# Substitutions in a nanobody against Rz1

The target is the outer membrane lipoprotein Rz1 from Marfavirus: MKRMISAVCLSLALVGCSQALPEVKPAPRVDATWPDPIKEYQAEWQVHEIDGQKWVGMPFTEFQDFRIWTNDILRYVQQSNNVICYYRAPLKEQKCQ

The starting nanobody, numbered sequentially along its chain, is: QVQLQESGGGLVQAGGSLRLSCAVSGSISSIYIVDWYRQAPGKQRELVASLFGGDFTIYADSVKGRFTITRDNAKNTVYLQMNSLKPEDTAVYYCHALTSSRDSVRDYYDYWGQGTQVTVSS

Predicted starting complex, target first:
């Protein structure tokens, strides 16, 4: 009288043969510092009418302070670009050359 | 200290051209303002052209459209291209620089070159 119990082949293909990869430690990171803040400046604009047209300006001696301030903005932009290029150095981008 | 060296002056006939150079050197921050001034005999020194900020330019009315100020940052040199020269352009031309210190607004300094003679004959 028959009773065969079929043995179910359980192939345990779930034991991953992983070679242990060496743990890669991240290199210590040296963060760039913020550029020095843009220097404070307050312009005192004057309005004048010349030949029926309104003009906005300031005396030349006050304009010297304005020009110095615009150059400090440029300094901040250039230094900020240097920080950007520091963090993007692995990309070897032409604009950071 | 900043050093300014003008060159390119000389004698030229009316309608001719000259290019002045101002080489900027010395121990400074990389950011500076450069002006060209001129002084004719018996006259006060006057602003001719200015370059500041990114690429902001100012020209005296008497030279607008004829003179062009430009900068070569790689050479730390500022140029004044002078076209369509007139006898009235005859003067000593001075390079002038304003620099900023890292420390404060109060530490801004100005520097003058020795000047270069431009003579425009009729």
């Amino acid at each position: 009288m028959k009773r065969m119990i079929s043995a179910v082949c359980l192939s345990l293909a779930l034991v991953g043969c992983s070679q242990a990869l060496p743990e890669v430690k991240p290199a210590p990171r040296v963060d760039a510092t913020w550029p020095d803040p843009i220097k404070e400046y307050q312009a005192e604009w004057q309005v004048h009418e010349i030949d029926g047209q309104k003009w906005v300006g300031m005396p030349f001696t006050e304009f010297q302070d304005f020009r110095i301030w615009t150059n400090d903005i440029l300094r901040y932009v250039q230094q900020s670009n240097n920080v950007i290029c520091y963090y993007r150095a692995p990309l070897k981008e032409q604009k950071c050359q | 200290q900043v050093q300014l060296q003008e060159s390119g002056g000389g004698l030229v006939q009316a309608g001719g051209s000259l290019r002045l150079s101002c080489a900027v050197s010395g121990s400074i921050s990389s950011i500076y303002i450069v002006d060209w001034y001129r002084q004719a005999p018996g006259k006060q020194r006057e602003l001719v052209a200015s370059l500041f900020g990114g690429d902001f330019t100012i020209y005296a009315d008497s030279v607008k459209g004829r003179f062009t100020i430009t900068r070569d940052n790689a050479k730390n040199t500022v140029y004044l291209q002078m076209n369509s020269l007139k006898p009235e352009d005859t003067a000593v031309y001075y390079c002038h620089a304003l620099t900023s210190s890292r420390d404060s607004v109060r530490d801004y300094y100005d520097y003058w070159g020795q000047g270069t003679q431009v003579t425009v004959s009729s």

All structures and outcomes here are computed predictions, untested by experiment.

## Asparagine in place of Gly53

With asparagine in place of Gly53, the complex is predicted to form far less readily. The backbone of this CDR2 glycine hydrogen-bonds to the target's Asn71, whereas the mutant cannot be placed reliably. So close an approach may leave no room for a side chain. The starting sequence remains the working design.

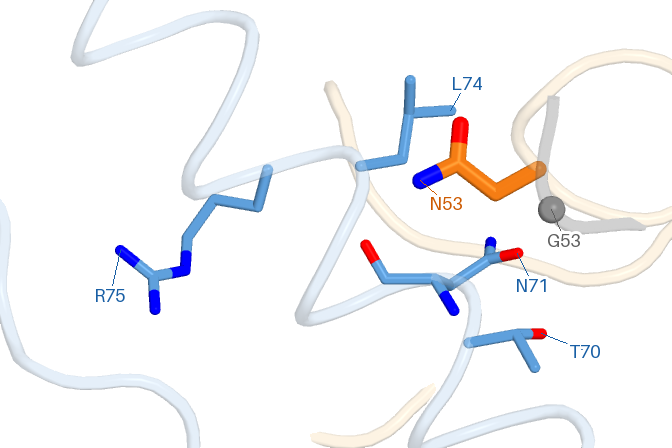
Asparagine at 53 (orange) and the original glycine (gray), overlaid on the earlier pose near target Thr70, Asn71, Leu74 and Arg75 (blue). The close-ups each come from a single predicted structure, whose polar contacts are dashed; the description keeps to bonds found in a majority of the models.

## Tryptophan in place of Asp35

Putting tryptophan in place of Asp35 would probably compromise binding. The CDR1 aspartate forms a salt bridge with the target's Arg67, which a bulky, neutral ring cannot reproduce. The mutant's position on the target is uncertain, and aspartate stays.

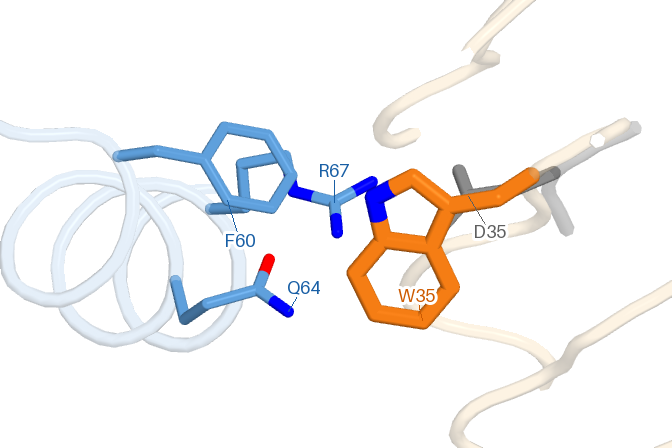
Tryptophan in place of Asp35, overlaid on the earlier pose near target Phe60, Gln64 and Arg67.

## Leucine in place of Tyr32, threonine in place of Phe52

For leucine in place of Tyr32 with threonine in place of Phe52, the predicted verdict is a large loss. Tyr32 in CDR1 hydrogen-bonds through its backbone to target Asn71, while Phe52 in CDR2 lies against target Phe63 and Arg67. No dependable binding arrangement emerges for the mutant. Losing the phenylalanine ring is a plausible cause, but either substitution could be responsible, and neither is kept.

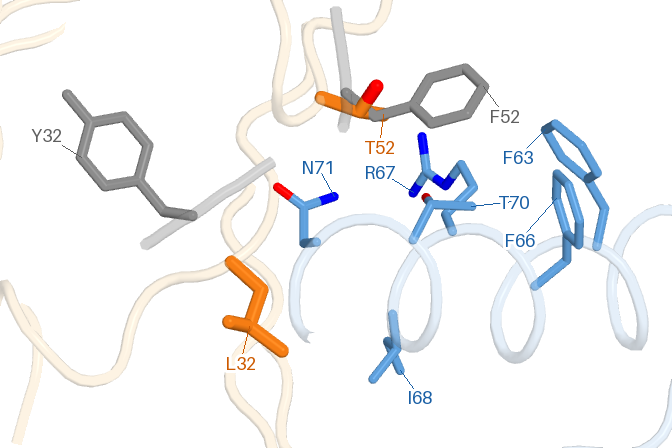
Leucine at 32 and threonine at 52, near target Phe63, Arg67 and Asn71.

## Phenylalanine in place of Val105

When introduced into CDR3, phenylalanine in place of Val105 has little effect on predicted binding. Valine touches target Lys39, and the ring also reaches Tyr41, Ile68 and Trp69. The contacts do not explain why this wider reach brings no benefit. Valine stays.

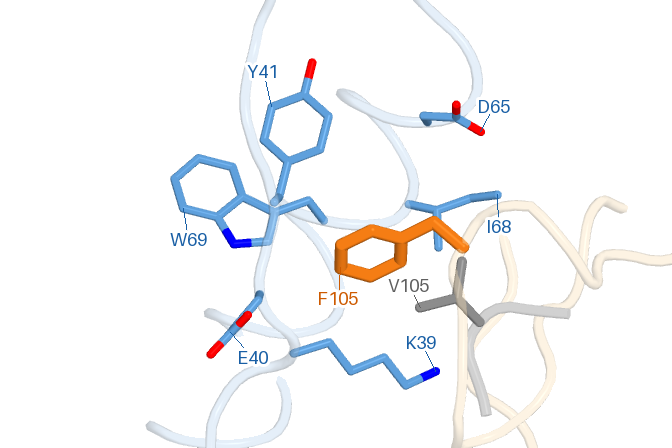
Phenylalanine in place of Val105, near target Lys39, Tyr41, Ile68 and Trp69.

## Serine in place of Ile31, lysine in place of Tyr108

Owing to serine in place of Ile31 and lysine in place of Tyr108, the modelled complex strengthens. In CDR1, residue 31 trades packing against target Asn71 and Arg75 for a hydrogen bond to Asp72. In CDR3, lysine preserves tyrosine's contact with target Ile68, adds Gln64 and forms a salt bridge with Asp65. Its long hydrocarbon stem and charged tip seem suited to this mixed surface.

The binder's Leu98 also settles against target Gln64 and Ile68, and its Ser100 against Ile68. The credit cannot be divided between the substitutions, and both enter the working design.

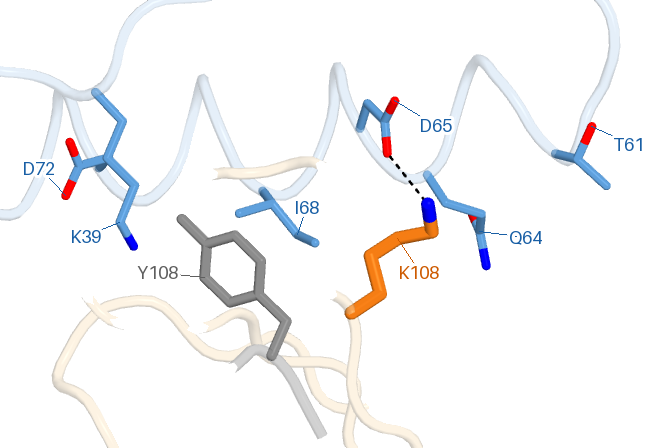
Lysine in place of Tyr108, near target Gln64, Asp65 and Ile68.

## Glycine in place of Ser30

With glycine in place of Ser30, the complex is expected to form about as readily. This CDR1 serine only grazes target Arg75, and glycine makes no lasting contact, so there is apparently little to lose. Serine stays.

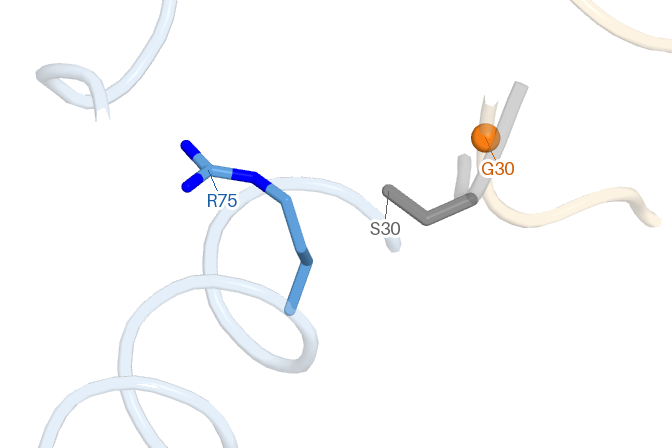
Glycine in place of Ser30, near target Arg75.

## Glutamate in place of Ser104

Glutamate in place of Ser104 would probably weaken binding. The CDR3 serine brushes target Lys39, but glutamate finds no steady partner despite that nearby positive charge. The binder's Ser31 gains contact with target Asn71. These small shifts leave the loss unexplained, and the mutant is dropped.

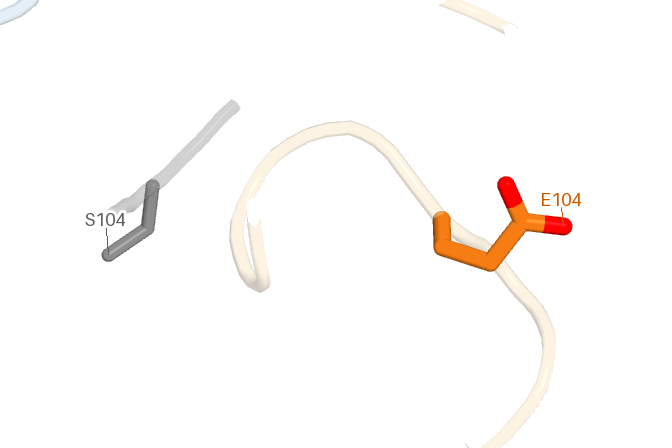
Glutamate in place of Ser104, with the old binder overlaid on the new pose and no target residue close enough to draw.

## Tyrosine in place of Arg106

For tyrosine in place of Arg106, the computed verdict is a gain. The CDR3 arginine forms a salt bridge with target Asp65. Tyrosine instead rests against Asp65 and Tyr41 and hydrogen-bonds to the target backbone at Gln42, while the binder's Val105 loses touch with Asp65. A ring with a polar tip, spanning the target's helix and loop, seems worth more here than a charge pair. This mutant becomes the working design.

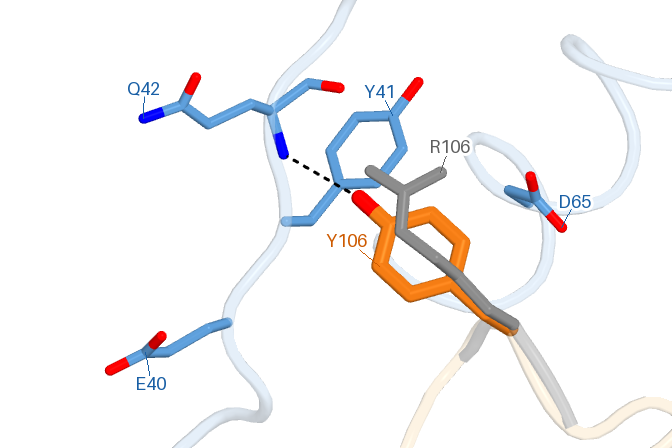
Tyrosine in place of Arg106, near target Tyr41, Gln42 and Asp65.

## Threonine in place of Ser30, tyrosine in place of Lys108

Introduced together, threonine in place of Ser30 and tyrosine in place of Lys108 impair predicted binding. Threonine loses serine's faint contact with target Arg75. Tyrosine still covers target Gln64 and Ile68 but cannot form the salt bridge to Asp65. The binder's Leu98 and Ser100 also leave Ile68, and Ser100 loses its hydrogen bond to target Lys39. This suggests that Lys108 matters, although threonine's part is not isolated. Both substitutions are discarded.

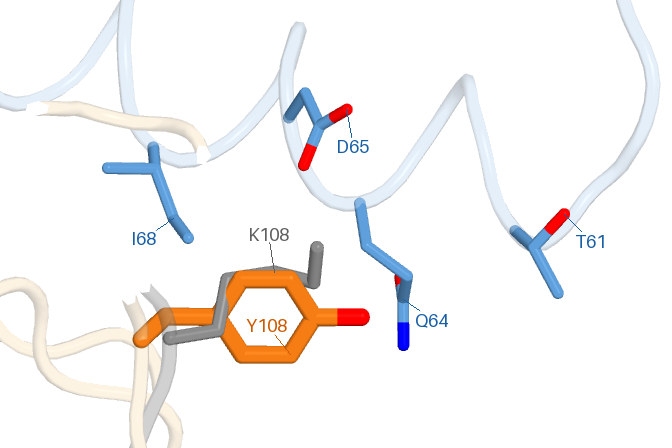
Tyrosine in place of Lys108, near target Gln64, Asp65 and Ile68.

## Methionine in place of Val34

With methionine in place of Val34, the modelled complex holds much as before. Neither residue makes sustained contact with the target from this CDR1 position, which probably explains the indifference. Valine is retained.

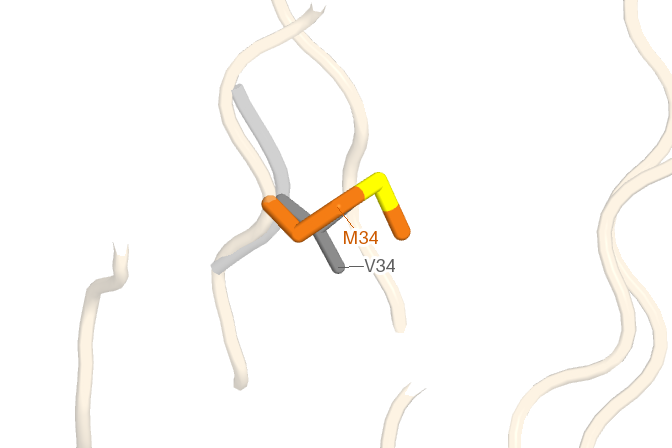
Methionine in place of Val34, with no target residue close enough to draw.

## Lysine in place of Ser31

If the binder takes lysine in place of Ser31, its complex is predicted to form about as readily. In the current working design, serine only skims target Asn71 and Arg75. Lysine engages neither consistently, and the backbone hydrogen bond from the binder's Tyr32 to Asn71 disappears without evident cost. Serine stays.

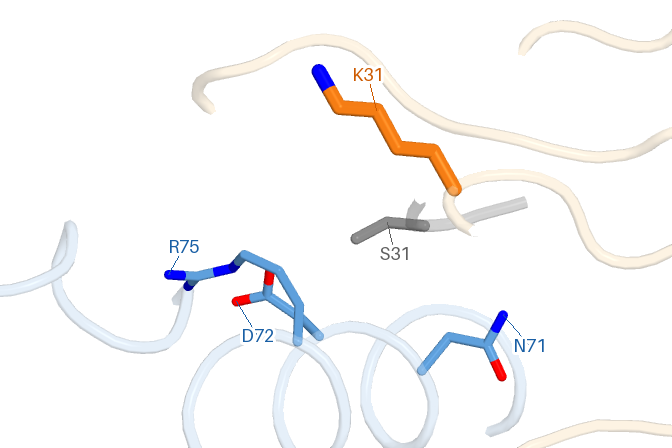
Lysine in place of Ser31, near target Asn71, Asp72 and Arg75.

## Serine in place of Tyr106

Were serine put in place of Tyr106, binding would probably suffer. Serine scarcely reaches target Asp65 and loses both the Tyr41 contact and the hydrogen bond to Gln42. The binder's Val105 returns to Asp65, while its Ile33 parts from target Asn71. A hydroxyl alone seems insufficient without the ring that packs and carries it outward. Tyrosine stays.

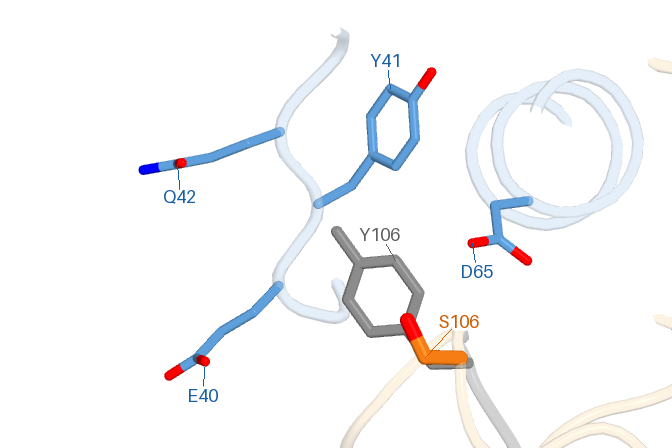
Serine in place of Tyr106, near target Tyr41, Gln42 and Asp65.

## Glycine in place of Phe52, threonine in place of Arg102

Glycine in place of Phe52 with threonine in place of Arg102 comes out as a large predicted loss. Glycine gives up the packing against target Phe63 and Arg67, leaving a glancing contact with Asn71. In CDR3, threonine trades arginine's salt bridge to target Asp36 for a light touch on Lys39. Both mutants lacking Phe52 fare very poorly, which hints that the ring matters, but each carries a second substitution. The working design is unchanged.

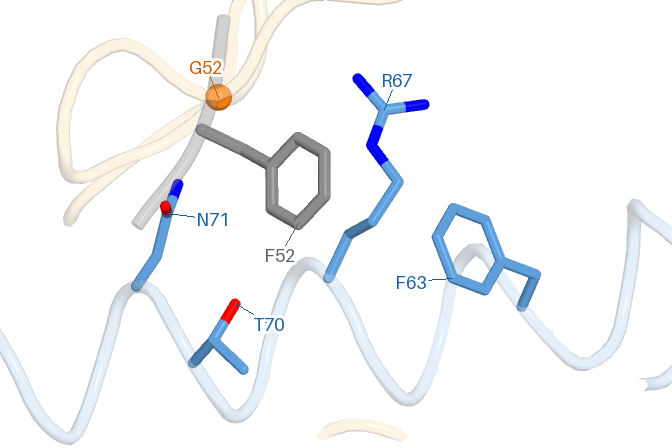
Glycine in place of Phe52, near target Phe63, Arg67 and Asn71.

## Aspartate in place of Ser31, proline in place of Ile33

Together in CDR1, aspartate in place of Ser31 and proline in place of Ile33 improve predicted binding. Aspartate only grazes target Asn71, and proline meets the same Arg67, Ile68 and Asn71 as isoleucine. The binder's Leu47 actually leaves target Phe60, and its Ser50 loses a hydrogen bond to Arg67. The contacts therefore do not explain the gain. Proline might stiffen the loop, or aspartate might suit the nearby positive charge of target Arg75. Both join the working design.

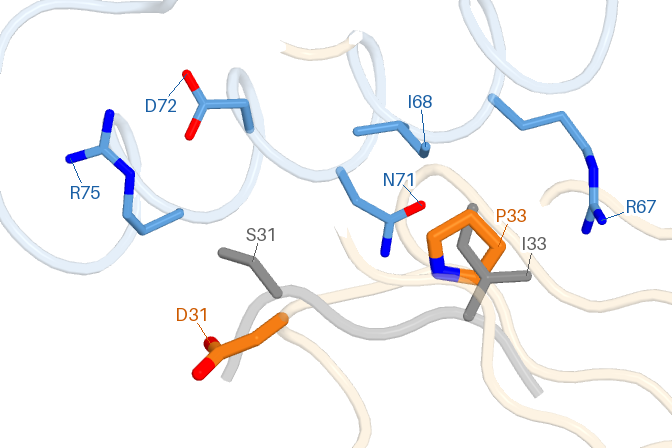
Aspartate at 31 and proline at 33, near target Arg67, Ile68, Asn71 and Arg75.

## Phenylalanine in place of Leu98

Owing to phenylalanine in place of Leu98, the modelled complex weakens. The CDR3 leucine sits against target Gln64 and Ile68. The ring keeps both contacts and adds Arg67, which also gains a hydrogen bond from the backbone of the binder's Val34. Added contacts do not account for a loss, though the rigid ring may fit less comfortably. Leucine stays.

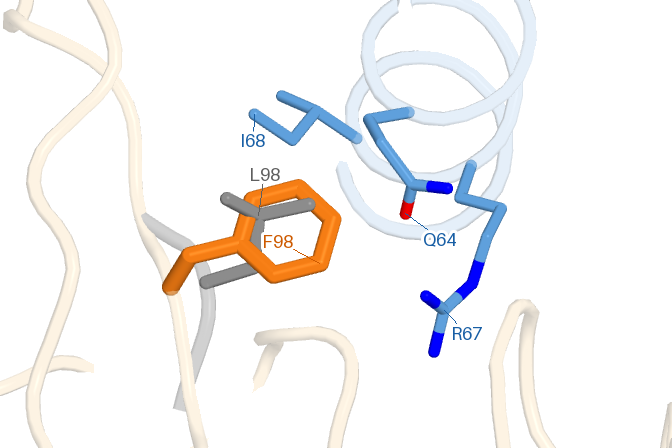
Phenylalanine in place of Leu98, near target Gln64, Arg67 and Ile68.

## Glutamine in place of Asp31, tyrosine in place of Pro33

With glutamine in place of Asp31 and tyrosine in place of Pro33, the complex is expected to form far less readily. Glutamine lies against target Arg75 instead of grazing Asn71, and tyrosine keeps proline's three partners. The binder's Leu47 and Ser50 regain their contacts with target Phe60 and Arg67, so the contacts again offer no explanation. Crowding by tyrosine or the loss of aspartate's charge could be responsible. Neither substitution is kept.

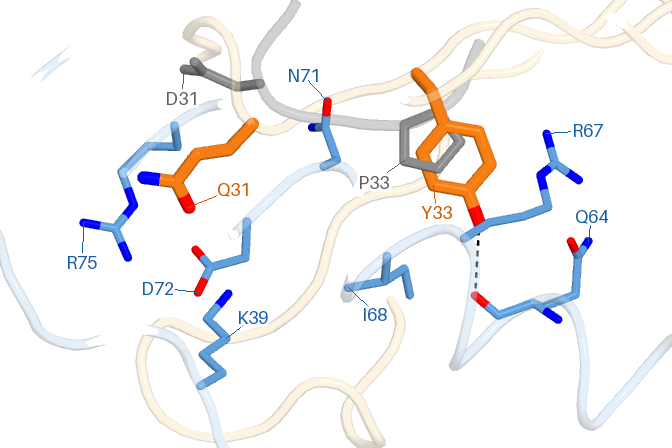
Glutamine at 31 and tyrosine at 33, near target Arg67, Ile68, Asn71 and Arg75.

## The final design and what Rz1 wants from a binder

The best design carries aspartate in place of Ile31, proline in place of Ile33, tyrosine in place of Arg106 and lysine in place of Tyr108. It is predicted to bind far better than the start, with moderate confidence in the modelled interface.

Its sequence is: QVQLQESGGGLVQAGGSLRLSCAVSGSISSDYPVDWYRQAPGKQRELVASLFGGDFTIYADSVKGRFTITRDNAKNTVYLQMNSLKPEDTAVYYCHALTSSRDSVYDKYDYWGQGTQVTVSS

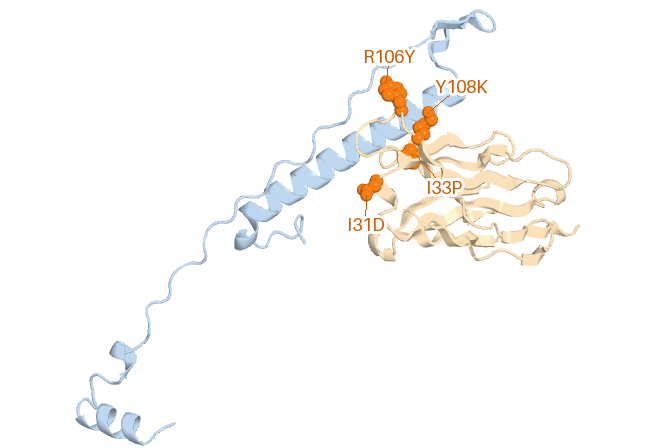
The final complex, with the target pale blue, the binder pale orange and the side chains that differ from the start as orange spheres.

The predictions favor a binder that covers the target's helical face from Phe63 to Asn71 and reaches the loop from Lys39 to Gln42. Along the helix, they favor an acidic residue at binder position 35 for target Arg67 and, less certainly, an aromatic ring at 52 for Phe63 and Arg67. Glycine at 53 joins the backbones of 30 and 32 in hydrogen-bonding to target Asn71. Compact proline at 33 is favored together with aspartate at 31.

In CDR3, they favor leucine at 98 against target Gln64 and Ile68, tyrosine at 106 reaching Tyr41 and Gln42, and probably lysine at 108 paired with Asp65. Valine suffices at 105, where in the final model it touches all four target residues that phenylalanine reached.

The predictions disfavor asparagine at 53, bulky rings at 35 and 98, glutamate at 104, serine at 106, and glutamine at 31 paired with tyrosine at 33. Against this target, extra contacts alone are a poor guide to predicted binding.